# Reading a nanobody interface on a STAS domain protein

An arginine stands out from a strand of our target, a STAS domain-containing protein from Streptacidiphilus, offering a binder both a positive charge and a long side chain to lean against. The site around it consists mainly of that N-terminal strand and a neighbouring helix. Every structure and outcome here is computed, and none rests on a binding measurement.

Target sequence: MVFSIARDACAIVVVTVHGPLTVDNRPVLCRAVDDELRLHAARVVVDFGDGELGPVDVSTALRIERMCRGRATACALVTGDRDRLRQALADNAADGYGPVIATNLAAALAPARAAGLPPT

Starting nanobody: QVQLVESGGGLVQAGDSLRLSCAASGRTSGTSVAGWFRQALGKEREFVAVIFLESGVAYYTDSVKGRFTISRDNAKNTVYLQMNSLKPEDTAVYYCARASKVLFPGDRPTIEGDYWGQGTQVTVSS

Co-folded model of the target and the binder:
Amino acid sequence: MVFSIARDACAIVVVTVHGPLTVDNRPVLCRAVDDELRLHAARVVVDFGDGELGPVDVSTALRIERMCRGRATACALVTGDRDRLRQALADNAADGYGPVIATNLAAALAPARAAGLPPT
Amino acid sequence: QVQLVESGGGLVQAGDSLRLSCAASGRTSGTSVAGWFRQALGKEREFVAVIFLESGVAYYTDSVKGRFTISRDNAKNTVYLQMNSLKPEDTAVYYCARASKVLFPGDRPTIEGDYWGQGTQVTVSS
Repeated sequence: MVFSIARDACAIVVVTVHGPLTVDNRPVLCRAVDDELRLHAARVVVDFGDGELGPVDVSTALRIERMCRGRATACALVTGDRDRLRQALADNAADGYGPVIATNLAAALAPARAAGLPPT
Repeated sequence: QVQLVESGGGLVQAGDSLRLSCAASGRTSGTSVAGWFRQALGKEREFVAVIFLESGVAYYTDSVKGRFTISRDNAKNTVYLQMNSLKPEDTAVYYCARASKVLFPGDRPTIEGDYWGQGTQVTVSS
């Protein structure tokens, strides 16, 4: 099991990454997310879990964020490795706006704007 | 708990069409994905198609792309499989299933069904 996708009745799409992404399965994930975005997902959440992020995980997060931004769709990322993901987004962000980065799924689904302190 | 009932199977000739139906009853909240599987005699059950009930995004196994169409009528809690240009290789018991998510164990989608129907036989002759 590499990843799974759920879409609920509120059009919230949750992608759960169960193992390290590779260059072979990243395009499959990105295409699946694009299909949901094309059909008007209200929000996309990518949950990488508590594990250490690999380079393909980070590049996938960046690509998903850009795809969501291009469709004005809210994007949230869940990771135990927030600093790595924040740094990668900062290095690649032009306008200082970015996705919510949370440590757990419940926090990513909440409409929280508190900086640096995700809801538990 | 969800009850699933397939219908629409039968005996047809190669090139014919059939439409399978899967009516769901009971509490269907949390089962946001529906799919079809099939099992030919002596073979393992295989994935055929899946649909996200809310969006209508669908995925198919390669051997049925362009011939089969999965669809849904959410008002009737019913999922359909339109099977066109049927081949003898399509002969199987067809099962519908419901789940909460689509799984990608590799490059091919599937589901782990939380609920399954009893199956309906499709037989394609000659």

Numbering runs sequentially along each chain, without an antibody scheme, which makes the target's arginine Arg7. Each round edits the best design so far and is compared with it.

## CDR3 along the strand

Round 1. The binder's Val102 forms a backbone-to-backbone hydrogen bond with the target's Ile5. What does Val102Ser do?

Prediction: The modelled interaction gets much weaker, and the nanobody has no reliable placement. Serine has the same backbone groups, so the side chain probably matters indirectly: branched valine favors the extended shape needed to pair with a strand.

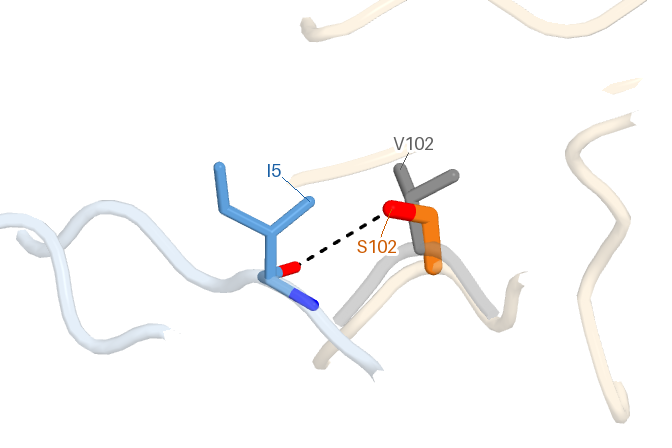
Val102Ser beside target Ile5, with the old side chain gray, the new one orange and target residues blue. Dashes in these pictures mark polar contacts in a single prediction; the text follows the consensus of the predictions, so the two can differ.

Round 2. How about Val102Gly, which removes the side chain from this partner of target Ile5?

Prediction: This variant is expected to be a far weaker binder, again with no settled pose. Glycine's flexibility likely makes the loop costlier to order, consistent with valine holding it in shape.

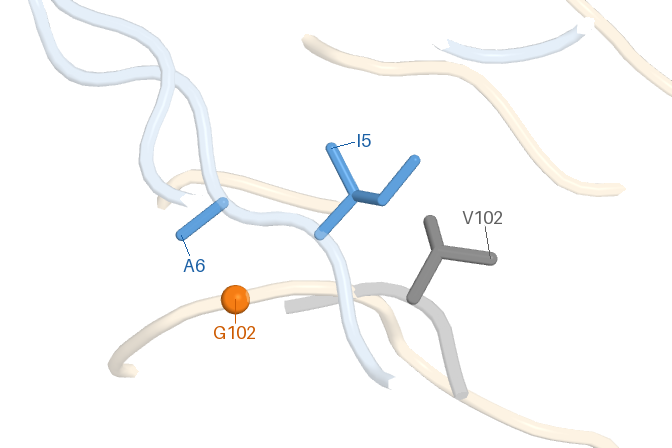
Val102Gly laid onto the earlier pose, with target Ile5 and Ala6.

## CDR2 against the helix

Round 3. The binder's Val57 rests against Asp35, Glu36 and Leu39 of the target's helix. How does Val57Lys fare beside those acids?

Prediction: The predicted effect is strongly negative, and no trustworthy complex emerges. The charges look complementary, but a long, flexible lysine may be unable to reproduce valine's compact fit.

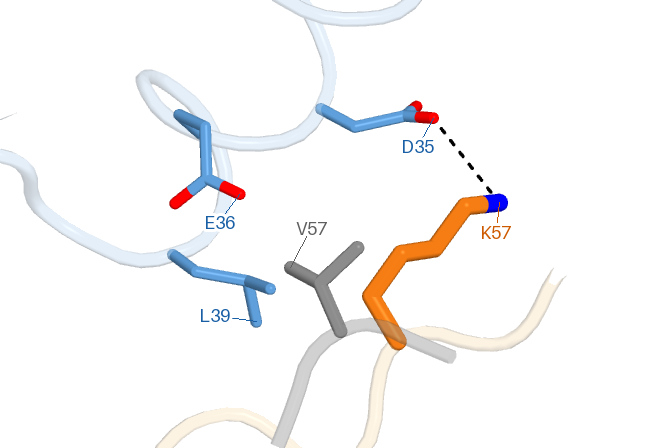
Val57Lys with target Asp35, Glu36 and Leu39.

Round 4. The binder's Tyr59 only grazes the target's Ala32 and Asp35. What follows from Tyr59Arg?

Prediction: The nanobody is predicted to bind much more weakly, and its position becomes uncertain. Such light contacts do not explain so large a loss.

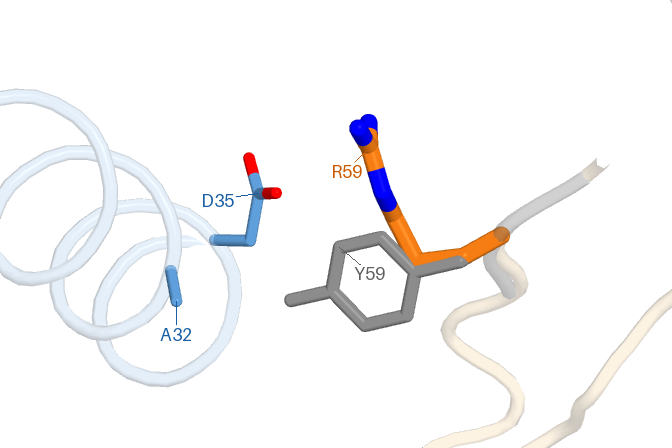
Tyr59Arg laid onto the earlier pose, with target Ala32 and Asp35.

## CDR1 and CDR2 between strand and helix

Round 5. In CDR1, Ser32 hydrogen-bonds to the backbone of the target's Arg7. What happens with the larger side chain of Ser32Tyr?

Prediction: The edit is predicted to destabilize the complex. Tyr32 lies against the target's Ala6, Arg7 and Glu36 and hydrogen-bonds to Glu36, but the binder's Phe52 loses its packing with Ile5, Ala6 and Arg7. The rings may be competing for space, so judge new contacts together with what they displace.

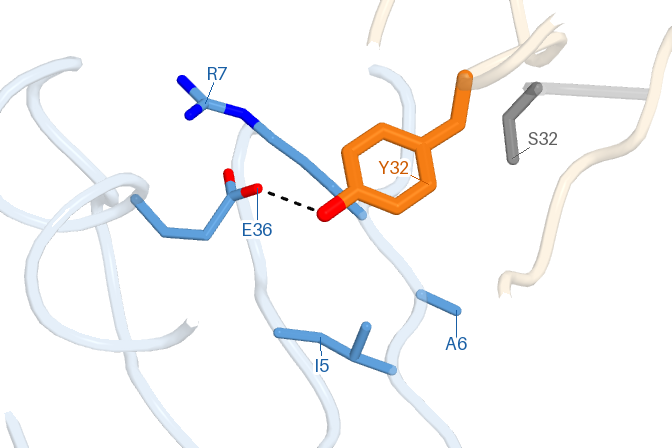
Ser32Tyr with target Ile5, Ala6, Arg7 and Glu36.

Round 6. Glu54 of CDR2 forms a salt bridge with the target's Arg7 and touches its Ala9 and Ala11. Where does Glu54Lys take us?

Prediction: To a much weaker modelled interaction, without a dependable pose. Reversing the charge presumably turns attraction to the arginine into repulsion.

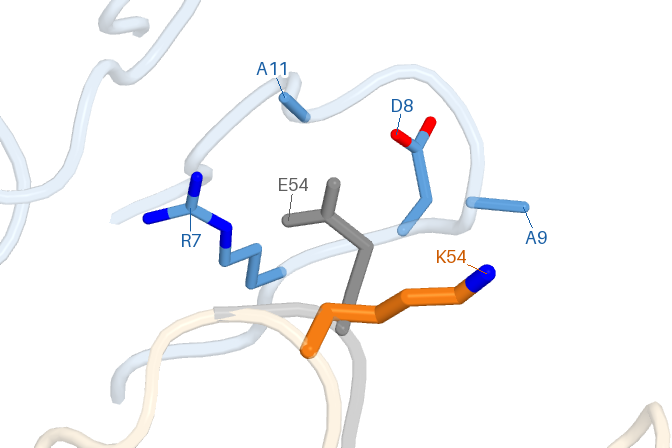
Glu54Lys with target Arg7, Asp8, Ala9 and Ala11.

Round 7. Phe52 of CDR2 spans the target's strand and helix, contacting Ile5, Ala6, Arg7 and Glu36. What does the added hydroxyl of Phe52Tyr bring?

Prediction: Binding is predicted to be far weaker, and the binder cannot be placed with confidence. There may be no room for a longer side chain, or no partner for a buried hydroxyl.

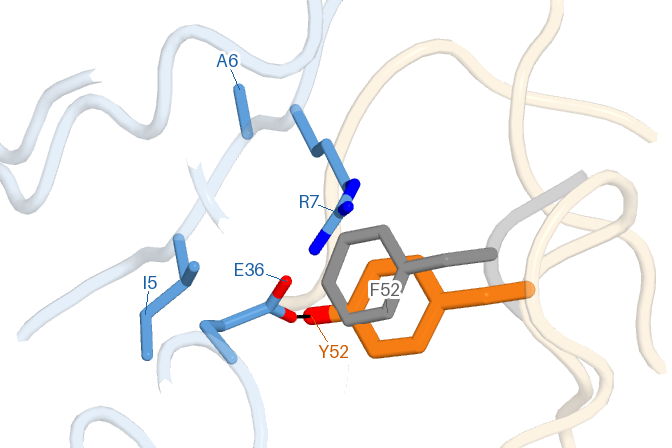
Phe52Tyr with target Ile5, Ala6, Arg7 and Glu36.

Round 8. Return to the binder's Val57, seated on target Asp35, Glu36 and Leu39. How does Val57Phe, still nonpolar but larger, perform?

Prediction: It is predicted to destabilize the complex severely, leaving no clear arrangement. Lysine and phenylalanine differ chemically but both outsize valine, which suggests that space is the constraint.

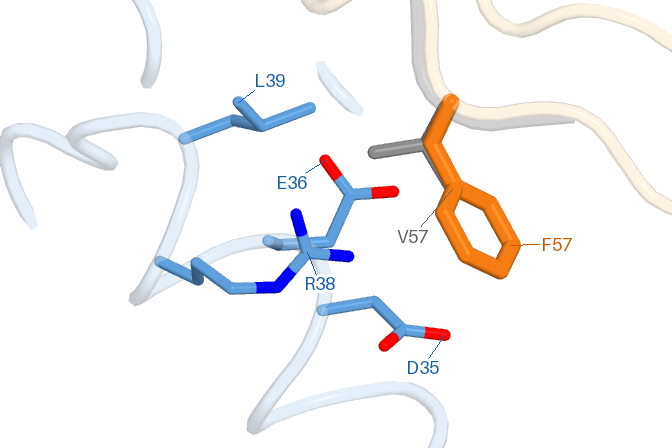
Val57Phe laid onto the earlier pose, with target Asp35, Glu36, Arg38 and Leu39.

Round 9. Ser55 of CDR2 nestles against the target's Arg7 and Leu39 and hydrogen-bonds to its Glu36. What would you expect of Ser55Pro?

Prediction: The modelled interaction weakens sharply, and the pose is unresolved. Proline has neither a hydroxyl nor a backbone NH to offer Glu36, and its ring may also reshape the loop.

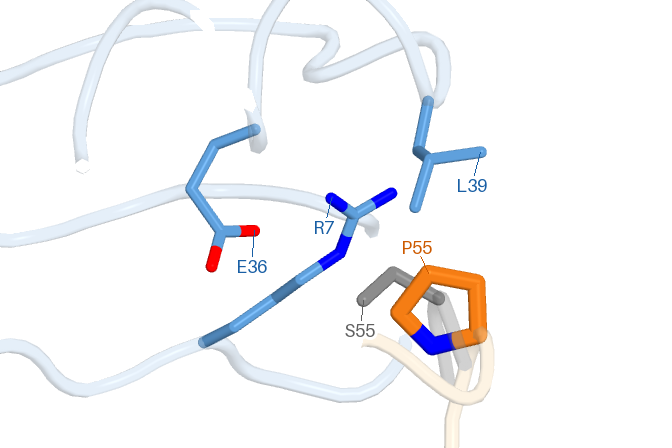
Ser55Pro with target Arg7, Glu36 and Leu39.

Round 10. And Ser55Thr, which keeps a hydroxyl and adds a methyl group at this meeting point of target Arg7, Glu36 and Leu39?

Prediction: Here too the predicted effect is strongly negative, with no convincing placement. A hydroxyl alone seems insufficient, perhaps because the branch crowds its neighbours or strains the turn.

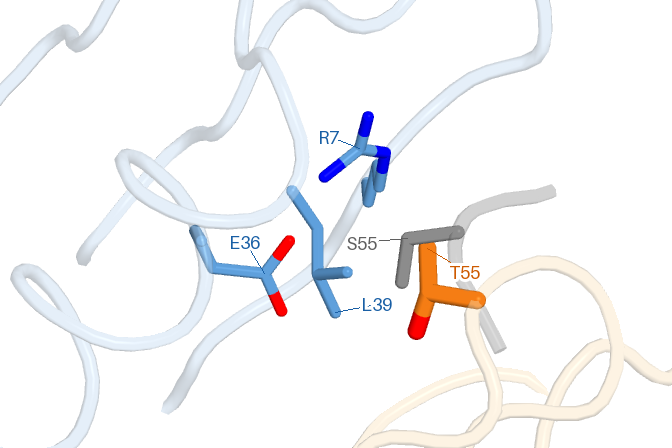
Ser55Thr with target Arg7, Glu36 and Leu39.

Round 11. The binder's Tyr59 brushes target Ala32 and Asp35. What if Tyr59Val makes it small and nonpolar?

Prediction: The result is expected to be a much weaker binder, with its orientation in doubt. Again the contacts offer little explanation. Since neither arginine nor valine substitutes, the aromatic ring may support the nanobody's own loops.

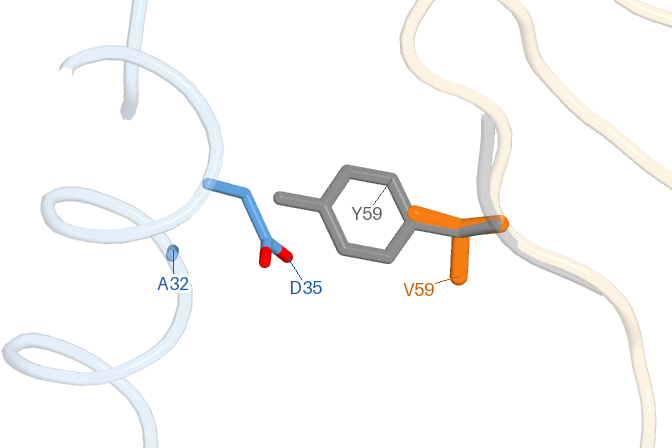
Tyr59Val laid onto the earlier pose, with target Ala32 and Asp35.

## CDR3 at the target's N-terminus

Round 12. The binder's Phe104 pairs its backbone with those of target Val2 and Phe3, and packs against Phe3, Ile5 and Val28. What comes of Phe104Leu?

Prediction: The variant is predicted to bind far more weakly and finds no assured pose. Leucine is hydrophobic too, but probably cannot cover this nonpolar patch as a broad, flat ring does.

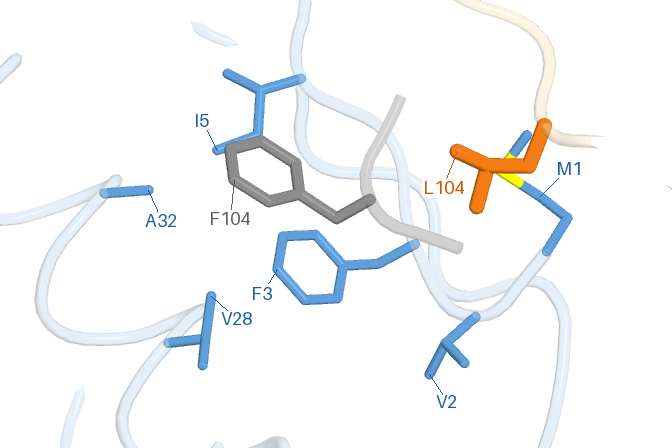
Phe104Leu laid onto the earlier pose, with target Met1, Val2, Phe3, Ile5, Val28 and Ala32.

Round 13. Next door, the binder's Leu103 leans on the target's Met1. What is the effect of Leu103Pro?

Prediction: A large destabilization is predicted, with no credible bound structure. Both flanking residues normally bond to the target's backbone, and a proline between them likely distorts that pairing. The starting nanobody remains the best design so far.

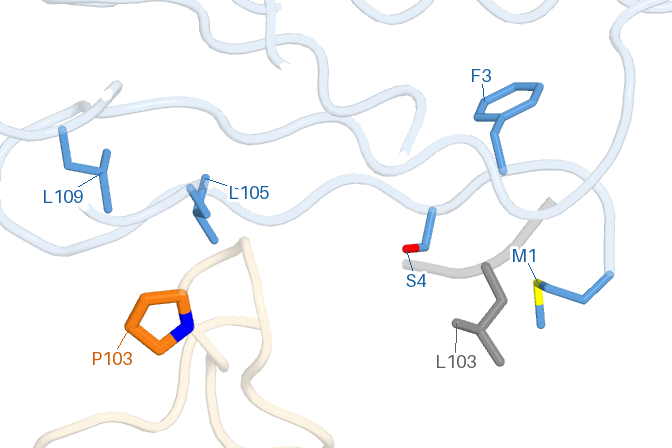
Leu103Pro laid onto the earlier pose, with target Met1, Phe3, Ser4, Leu105 and Leu109.

## The flanks of CDR3

Round 14. Gly113, late in CDR3, has no lasting contact with the target. What does Gly113Ala change?

Prediction: The predicted effect is positive, and the edit is kept. Ala113 makes no steady contact either, so the interface does not explain the gain. Alanine may limit the loop's flexibility and favor its bound shape.

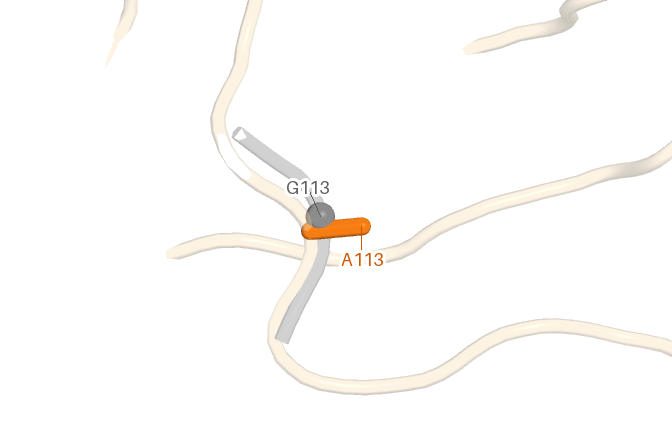
Gly113Ala, with no target residue near enough to draw.

Round 15. The binder's Lys101 lies against the target's Ser4 and Ala6. With Ala113 in place, what does the charge reversal Lys101Glu do?

Prediction: The nanobody is predicted to bind more tightly and becomes the best design so far. Glu101 retains the packing and adds a hydrogen bond to Ser4, a plausible source of the gain. Unlike position 54, this position has no salt bridge with the target to lose.

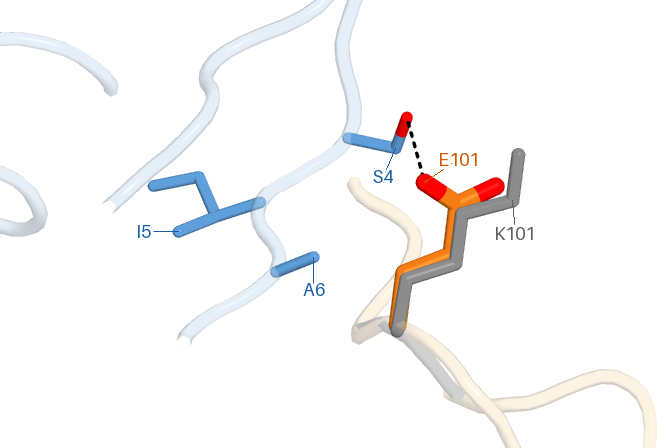
Lys101Glu with target Ser4, Ile5 and Ala6.

## CDR2 beside the arginine

Round 16. The binder's Phe52 sits against target Ile5, Ala6, Arg7 and Glu36. In the design carrying Glu101 and Ala113, how does Phe52Ile fare?

Prediction: The modelled interaction gets stronger, and the edit is carried forward. Yet Ile52 only skims Ile5, Arg7 and Glu36. Elsewhere, binder Ser32 loses its hydrogen bond to target Arg7, binder Tyr59 loses one it has acquired with target Asp35, and binder Phe104 no longer packs against target Ile5. The contacts do not account for the improvement. A smaller side chain may relieve crowding, which would also fit the result with tyrosine here.

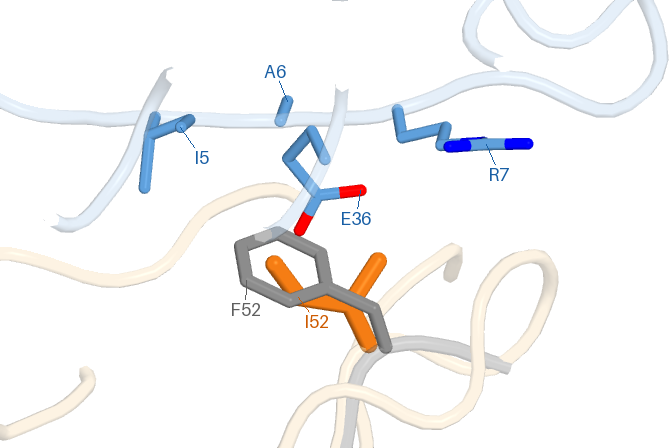
Phe52Ile with target Ile5, Ala6, Arg7 and Glu36.

## The whole interface

The best design overall is Phe52Ile + Lys101Glu + Gly113Ala. It is expected to be a far stronger binder than the starting nanobody, and its interface is modelled with confidence.

Final sequence: QVQLVESGGGLVQAGDSLRLSCAASGRTSGTSVAGWFRQALGKEREFVAVIILESGVAYYTDSVKGRFTISRDNAKNTVYLQMNSLKPEDTAVYYCARASEVLFPGDRPTIEADYWGQGTQVTVSS

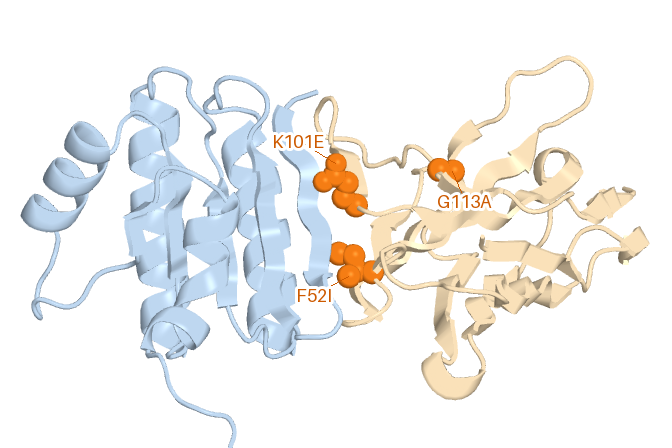
The final complex, with the target pale blue, the binder pale orange and side chains that differ from the start as orange spheres.

So what does this target want? Along its strand, the predictions favor backbone pairing by CDR3, with branched valine at 102, leucine at 103 against target Met1, and phenylalanine at 104 over target Phe3 and Val28. They also prefer glutamate at 101, bonding to target Ser4, and alanine over glycine at 113.

In CDR2, they favor an acid at 54 for target Arg7, a small serine at 55 for target Glu36, and compact valine at 57 against the helix. Tyrosine is preferred at 59 despite its light contact, and isoleucine over either ring tried at 52.

They argue against extra bulk at binder positions 32, 52, 55 and 57, a positive charge at 54, proline at 55 or 103, serine or glycine at 102, and trading the ring at 104 for leucine.